# Supplementary Note: Side-Chain Changes in a Two-Helix Face Against ATP Synthase Subunit Delta

The target is ATP synthase subunit delta from Alphaproteobacteria, possibly a single domain of it. The site poses a mixed chemical problem. Its helices offer a greasy, partly aromatic surface, which rewards close packing, but basic, acidic and polar groups surround that surface and need suitable partners. A binder must cover the first without stranding the second. Everything below, structures and outcomes alike, is computed by a structure prediction model; no binding has been measured.

Target sequence: MTKNVENINEICKRYANALILSSEDRNELKIITQNFEHFNKVLRTSNDLSTYIKNPLINSQKKSLVLKKICKSFSYNQFFQGFIYVLTKHGKINLQEKILNEYKRIIDLKDGLTEIIVTTSEPLEKEVEKKLKTKLSDSLKLKIKLTKIIDKEIIGGIKIKIKSIMIDNSIKSKLTEFEI

On the target, Y15, A18, L21, F79, F83, Y85 and V86 supply most of the greasy surface. R14, K68, K89 and H90 are basic or can be, E10 and E24 are acidic, and S22 and S23 lie close to E24.

Starting binder sequence: MSKKEKLKKLVDSALLEMEIMKDIIQYMADNSGEKDYNKPAIKQAFKNFMKLLDKYLSEIKELLDEQ

The predicted pose of the binder on its target:
């Protein structure tokens, strides 16, 4: 029985997609996005809460009660409250930050925003970065979000990866999106 | 990837996503009280669930019709 990083990533995408599809309204998705980002911040800034949620000895019912009170105290959207309950019931609450990252990528894709990961051996100069972003946006006809990574192990130059976020699971759609 | 493998992946994806949405709807219904069982938010979530079902059934049919 084997788990791999690709399987975990796929699961996170499915949870993120389900949350997005639960709400049809753009305004409600904006609220859910704010709630999810706030929830992640609460976990990052509260060591006691983060330790509690990550503790495998605490059953999901106990975690769910604590999280329900938190959601109510911050008046989170009811879809988001249901989503947190489902994550906890399914034993996926420890994946919440990874799920948030996939959620934001799917939202960016719906808004026409494409994440491009630029890997270099040295930091890019600000003027080079600006020109690169403009050229990529113009050439690809896309709104661009640049994410920069320094990797001293690359063999010279610059590595550019276009992050793929699937909203449509059809094989034809996937092939069309990867043609560059 | 074979047609059978494409179908299995599509069905597995559909089953997980629809289970998550079903459980969200169930939570909202269980926590809304009886006076609110026609709550617009629950009604909208169910409509979205039915749209997703239609989407996946259409994709499955298209894949079955391919050569």

The starting binder, a minibinder, uses two helices. In helix 1, I20 packs against Y15 and A18, M21 against A18 and L21, I24 against F83, and Y27 against Q81, G82 and Y85. S13, L16 and E17 lie along R14, and D23 hydrogen-bonds to H90. In helix 2, A41 and A45 pack on F79, L52 packs on L21, Q44 and K51 engage E24, and N48 hydrogen-bonds to the backbone of L21 and S22. This is the first working design.

## 1. L16T

Changing L16 to threonine is disfavored by the calculation, and the working design stays as it is. L16 sits in helix 1, where it packs on the target's R14. T16 still packs there, so the listed contact survives. Threonine is smaller and more polar than leucine, and the likely cost is some greasy surface beside the long arginine side chain.

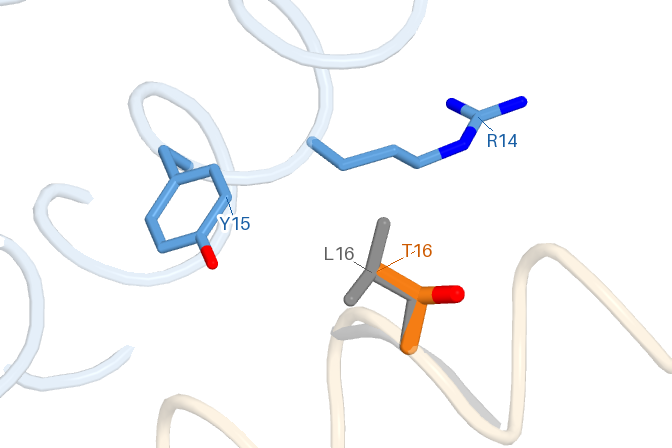
Close-up of L16T near target residues R14 and Y15 (blue), with the old side chain in gray and the new one in orange. In every panel, a dashed line is a polar contact in that particular model; a bond that most other predictions lack is treated as absent in the text.

## 2. I20Q/D23E

This mutant pairs I20Q with D23E, both in helix 1, and it scores far below the working design, which is kept. Before the changes, I20 packs on Y15 and A18, while D23 packs on V86 and hydrogen-bonds to H90. Afterward the model gives no reliable placement for either side chain, so there are no new contacts to read. A polar glutamine is probably a poor match for the greasy patch under position 20, but the longer acid at 23 changes at the same time and may share the blame.

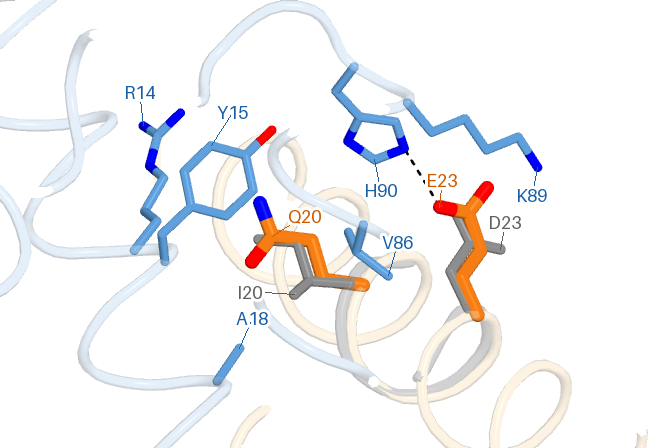
Close-up of I20Q and D23E near target residues R14, Y15, A18, V86, K89 and H90.

## 3. E19D/I20S

Here E19 becomes aspartate and its neighbor I20 becomes serine. The mutant is a far poorer predicted binder, and neither change is carried forward. E19 has only a marginal contact with H90, whereas I20 packs on Y15 and A18. The mutant's predicted placement is again too uncertain to show what replaces them. Serine is small and polar, so lost greasy packing at position 20 is a plausible cause, though the pair does not isolate it.

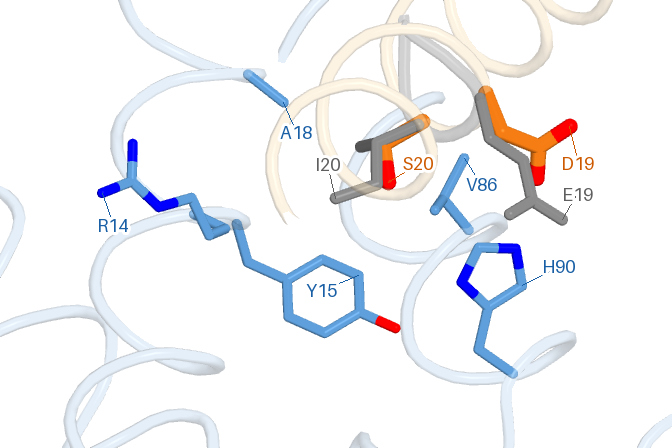
Close-up of E19D and I20S near target residues R14, Y15, A18, V86 and H90.

## 4. I20V

Changing I20 to valine, alone, is favored by the calculation, so V20 enters the working design. The side chain stays greasy but becomes smaller, and its contacts grow: V20 packs on Y15 and A18 as before, and now also on F83 and V86. Elsewhere, K9 forms a salt bridge with the target's E10, and I24 adds packing on F79. The compact valine may let helix 1 settle closer to the target's greasy surface.

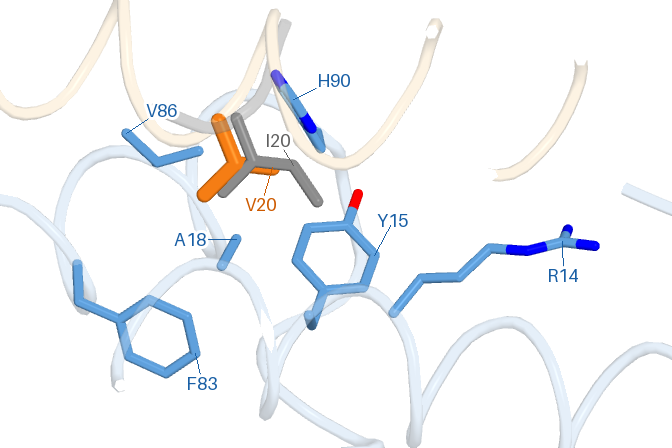
Close-up of I20V near target residues R14, Y15, A18, F83, V86 and H90.

## 5. S13T/I24M

Two helix 1 changes, S13T and I24M, together give a better predicted binder, and both join V20 in the working design. T13 does what S13 did, hydrogen-bonding to R14 and packing on it. M24 keeps the packing of I24 on F79 and F83 and extends it to V86. In helix 2, N48 gains a hydrogen bond to the backbone of S23. Methionine's longer, greasy side chain suits this aromatic surface and may account for the gain, but the contribution of S13T is not separated.

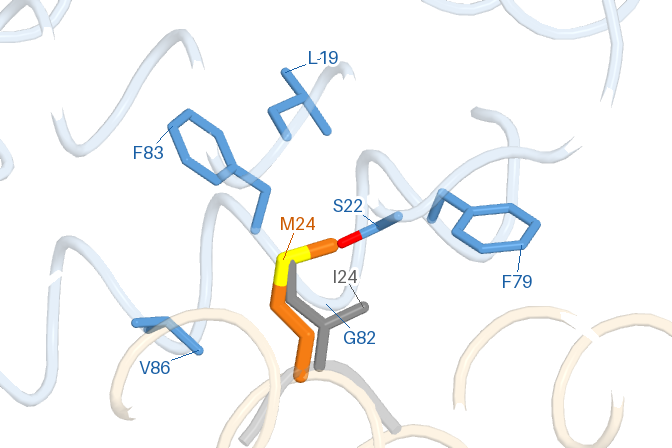
Close-up of I24M near target residues L19, S22, F79, G82, F83 and V86.

## 6. L16D

Replacing L16 with aspartate makes a poorer predicted binder, and leucine stays. In the current working design L16 packs on both R14 and Y15. D16 gains a salt bridge with R14 and still packs on it, but no longer reaches Y15. Pairing an acid with an arginine is sensible chemistry; here it apparently does not repay the greasy surface given up.

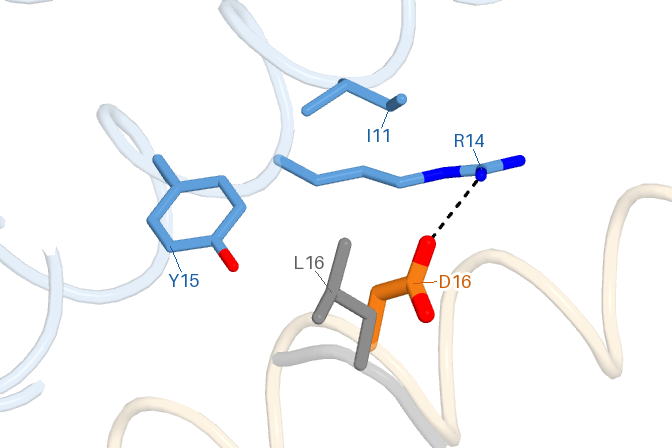
Close-up of L16D near target residues I11, R14 and Y15.

## 7. T13G/M24H

With T13 changed to glycine and M24 to histidine, the mutant scores far below the working design, which is unchanged. G13 has no side chain with which to hold R14, so the hydrogen bond disappears and only a marginal contact remains. H24 gains hydrogen bonds to S22 and to the backbone of F79 and F83, and packs on F79, G82 and F83, but loses V86. The disturbance spreads: V20 gives up F83 and V86, and K9 loses its salt bridge with E10, although E17 gains one with R14. The new polar contacts evidently do not compensate, and the two changes cannot be weighed separately.

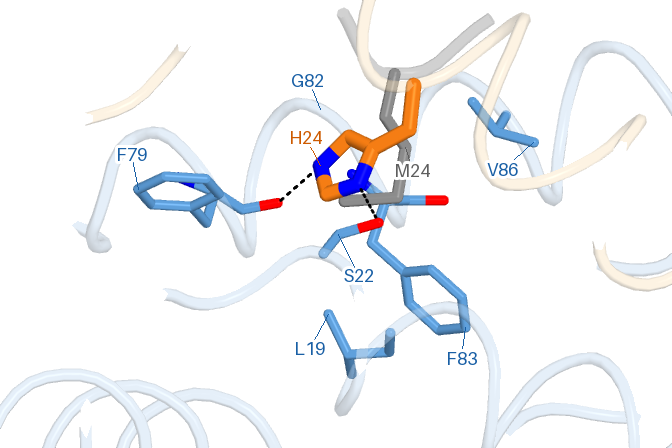
Close-up of M24H near target residues L19, S22, F79, G82, F83 and V86.

## 8. M21I/Y37I

This mutant combines M21I in helix 1 with Y37I in helix 2. It scores above the working design, and both changes are carried forward. M21 packs on A18 and L21; I21 keeps both and adds S22. Position 37 has no steady target contact before or after. Around them, M24 gains packing on S22, A41 on Q78 and Q44 on S23, while M28 and A45 lose theirs on F79. A branched, greasy side chain appears to fit well at position 21, but any indirect effect of Y37I remains untested.

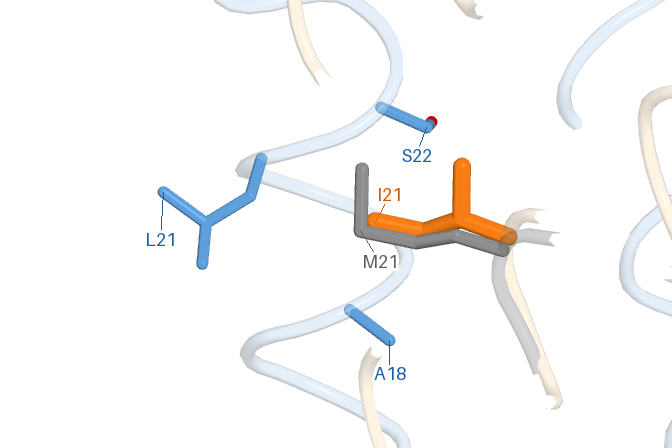
Close-up of M21I near target residues A18, L21 and S22.

## 9. N38T/A45I

Two helix 2 changes, N38T and A45I, are together disfavored by the calculation, so neither is kept. Locally they look helpful. T38 packs on Q78, which N38 hardly reaches, and I45 packs on S22 and F79, where A45 makes only slight contact. M28 also regains F79. Against this, Q44 loses its packing on S23 and N48 its packing on E24. One reading is that the bulkier isoleucine crowds its neighbors, but the contacts do not settle the matter.

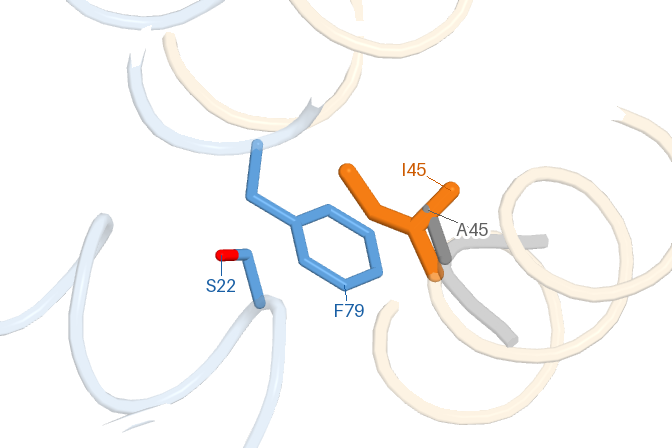
Close-up of A45I near target residues S22 and F79.

## 10. A41G/Q44R

A41G and Q44R, both in helix 2, yield a far poorer predicted binder, and the working design stands. A41 packs on Q78 and F79; G41 only grazes them. Q44 hydrogen-bonds to the backbone of S23 and packs on S23 and F79. R44 instead hydrogen-bonds to the backbone of S22, packs on E24 and F79, and forms salt bridges with E24 and E28. Meanwhile I21 loses L21 and S22, and M24 loses S22, though M28 gains F79. The new charge pairs probably cannot offset the lost packing; which change does more harm is unknown.

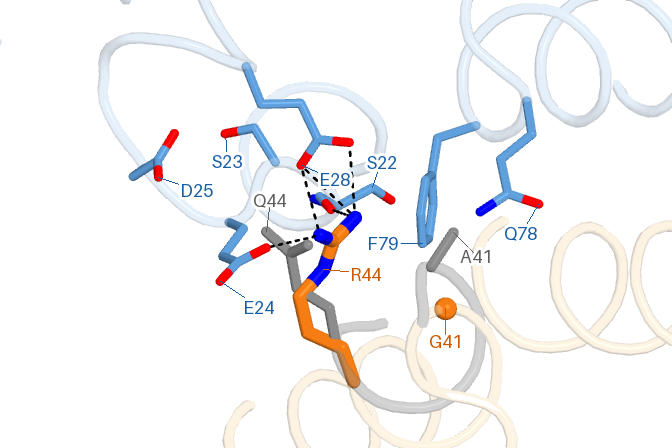
Close-up of A41G and Q44R near target residues S22, S23, E24, D25, E28, Q78 and F79.

## 11. N38R/L52G

Changing N38 to arginine and L52 to glycine gives a mutant that scores far below the working design, so both are dropped. N38 makes only slight contact with Q78, and R38 makes no steady contact at all. L52, farther along helix 2, packs on L21, and G52 loses that contact with its side chain. Q44 and N48 also lose packing, on S23 and E24 respectively, while M28 and A45 gain F79. The missing greasy contact at L21 is a reasonable suspect, not an isolated cause.

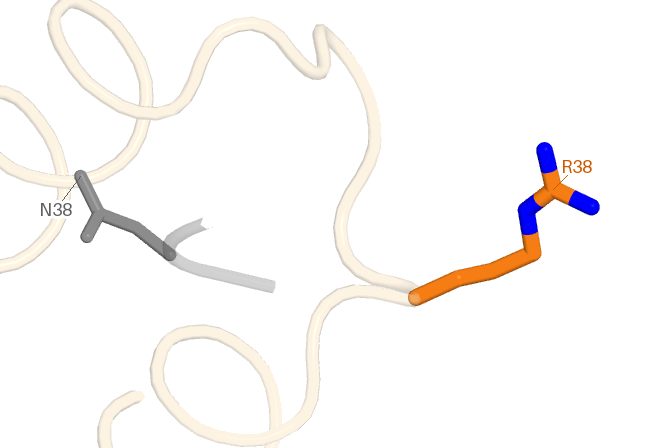
Close-up of N38R, with the old binder laid onto the new pose and no target residue close enough to be drawn.

## 12. M24Y/Y27F

In this mutant M24 becomes tyrosine and Y27 becomes phenylalanine, and the calculation strongly disfavors the pair. The working design keeps M24, which packs on S22, F79, G82, F83 and V86, and Y27, which packs on Q81, G82 and Y85. The mutant has no dependable predicted placement, so its contacts cannot be compared. Tyrosine's rigid ring may fit less easily than flexible methionine at 24, but the loss of the hydroxyl at 27 could matter too.

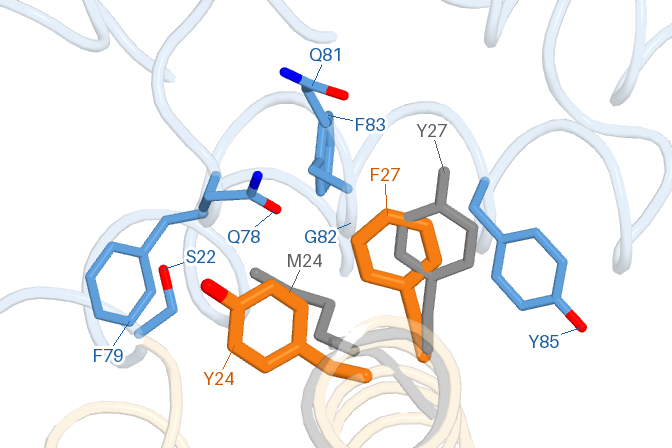
Close-up of M24Y and Y27F near target residues S22, Q78, F79, Q81, G82, F83 and Y85.

## 13. L16T/M18L

L16T returns, now with M18L, and the mutant scores level with the working design, which is retained. T16 packs on R14 and Y15, just as L16 does. Position 18 has no steady target contact with either side chain. The preserved packing at 16 fits the neutral result. Threonine therefore looks more tolerable here than it does in the starting design, although M18L could be masking a small cost.

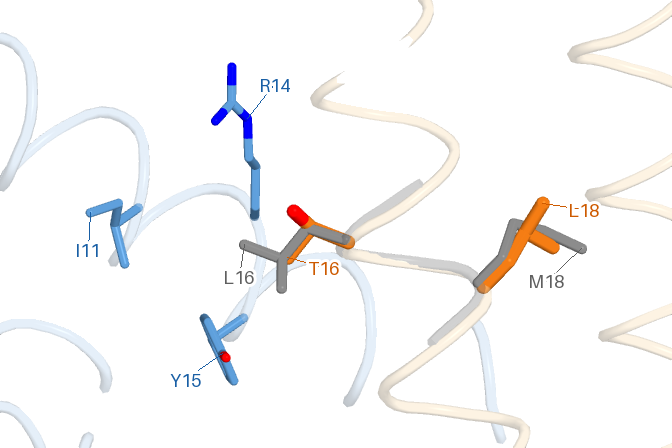
Close-up of L16T and M18L near target residues I11, R14 and Y15.

## 14. K39L

Changing K39 to leucine leaves the predicted binding essentially unchanged, and lysine stays. Neither side chain at this helix 2 position has a steady target contact, which suits a neutral outcome. Some contacts shift elsewhere: L16 packs on I11, and E34 forms salt bridges with K68 and K72, while Q44 loses its packing on F79. These gains bring no predicted advantage.

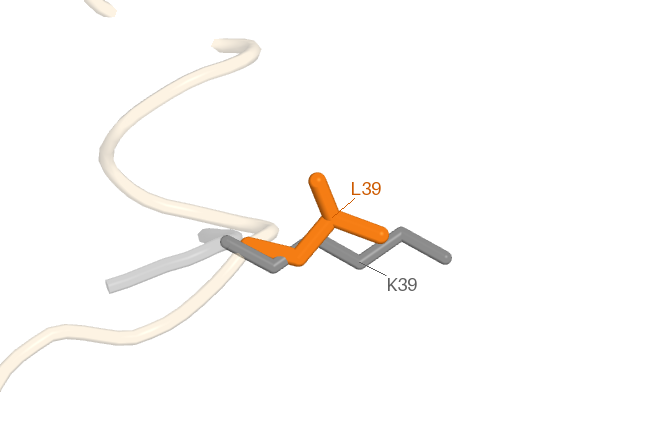
Close-up of K39L, with no target residue close enough to be drawn.

## 15. D12E/T13E

With glutamate placed at both 12 and 13, the mutant is a far poorer predicted binder, and D12 and T13 remain. D12 barely meets R14, and E12 has no steady contact. T13 hydrogen-bonds to R14 and packs on it; E13 keeps the packing but loses the hydrogen bond and brings its negative charge close to the target's E10. E17 gains a salt bridge with R14, while Q44 loses its contacts with S23. Repulsion between E13 and E10 is a likely part of the penalty.

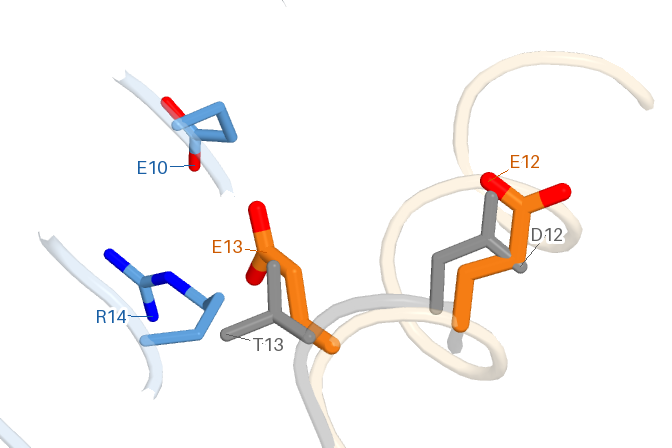
Close-up of D12E and T13E near target residues E10 and R14.

## 16. E17D/Y27R

The pair E17D and Y27R, both in helix 1, falls far below the working design and is not adopted. E17 packs on R14, N17 and A18 and hydrogen-bonds to the target's N17, while Y27 packs on Q81, G82 and Y85. No trustworthy placement is predicted for the mutant, so the fate of these contacts is unknown. Arginine replaces an aromatic ring with a charged chain near the target's own K89, which may be unfavorable, but the shorter acid at 17 is an equally untested factor.

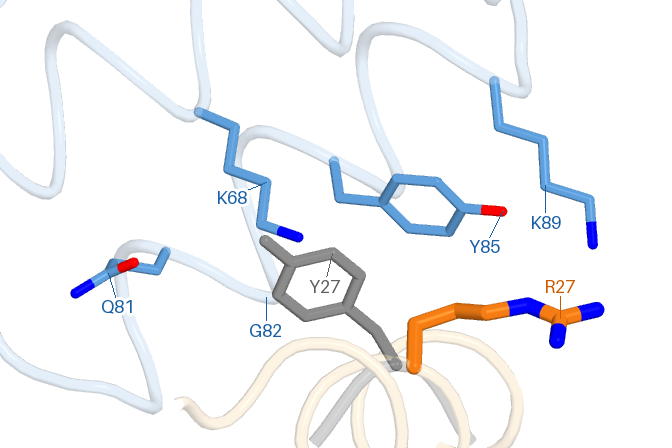
Close-up of Y27R, with the mutant laid onto the earlier design's pose, near target residues K68, Q81, G82, Y85 and K89.

## 17. Q44A/L52M

Helix 2 changes at two places, Q44A and L52M, and the result is a poorer predicted binder; the working design holds. Q44 hydrogen-bonds to the backbone of S23 and packs on S23 and F79. A44 packs only on E24. M52 still packs on L21, as L52 does, and M28 gains F79. Alanine cannot make glutamine's side-chain hydrogen bond, which makes Q44A the more visible loss, without proving L52M harmless.

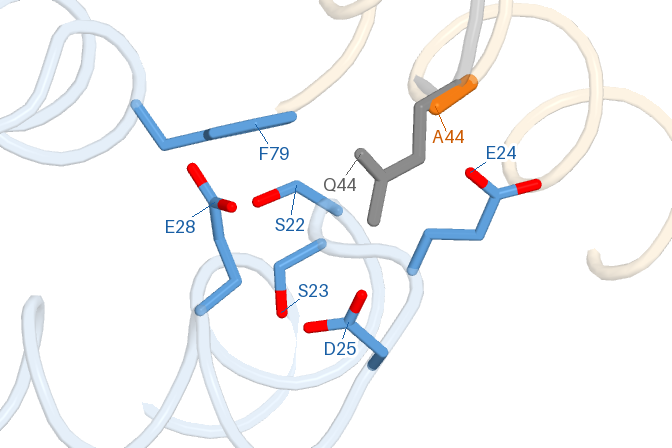
Close-up of Q44A near target residues S22, S23, E24, D25, E28 and F79.

## 18. L16D/I21M

L16D is tried again, this time with I21 returned to methionine, and the calculation disfavors the mutant by a wide margin. D16 again exchanges packing on Y15 for a salt bridge with R14. M21 keeps A18 and L21 but loses S22. E17 loses A18, M24 loses S22, and Q44 loses its hydrogen bond to the backbone of S23, while M28 gains F79. Less greasy contact at both changed positions may explain the drop, though their shares cannot be divided.

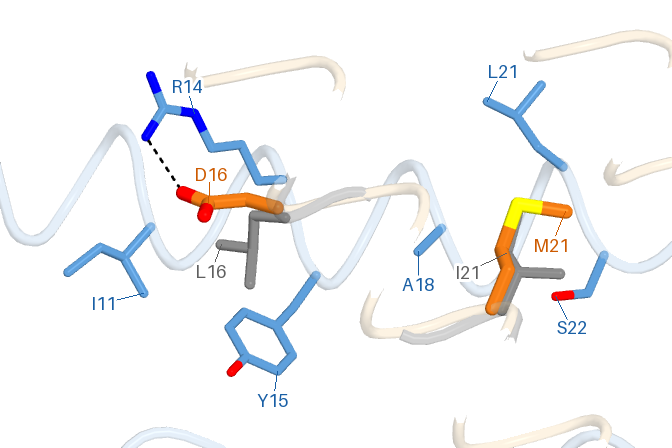
Close-up of L16D and I21M near target residues I11, R14, Y15, A18, L21 and S22.

## The final design

The best predicted binder is the working design formed by S13T, I20V, M21I, I24M and Y37I together. It scores far above the starting design, and its interface is predicted with confidence.

Final binder sequence: MSKKEKLKKLVDTALLEMEVIKDMIQYMADNSGEKDINKPAIKQAFKNFMKLLDKYLSEIKELLDEQ

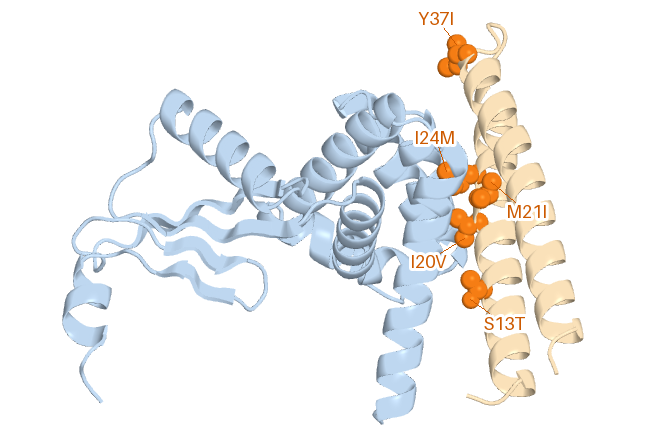
The whole final complex, with the target in pale blue, the binder in pale orange, and the side chains that differ from the start shown as orange spheres.

## What this target wants from a binder

The predictions favor a greasy ridge along helix 1. At position 20, a compact valine is preferred to isoleucine, the one gain here that rests on a single change; the mutants with glutamine or serine there fare far worse, each with a second change. Isoleucine at 21 and methionine at 24 look well matched to the surface running from A18 and L21 to F79, F83 and V86, though each arrives with a partner. Y27 is best left aromatic with its hydroxyl until F27 and R27 are tested alone.

Around R14, charge is not a shortcut. Leucine at 16 is the safer choice: aspartate is disfavored despite its salt bridge, and threonine ranges from poorer to neutral. At 13, a small side chain that can hydrogen-bond to R14 is preferred, while glycine and glutamate both appear in much poorer mutants. An added acid here also risks facing E10.

Helix 2 needs restraint. Q44 pairs a hydrogen bond to the S23 backbone with packing, and neither the alanine nor the arginine mutant matches it. A small alanine at 41 and a greasy leucine at 52 are sensible to keep, although their replacements are never tested alone. N48, never changed, holds the backbone of S22 and S23 in the final model. Position 39, away from the target, tolerates leucine without predicted benefit.

The broader lesson is to protect well-packed greasy contacts first, then add polar ones that do not disturb them. A new salt bridge or hydrogen bond is not, by itself, a sign of stronger predicted binding.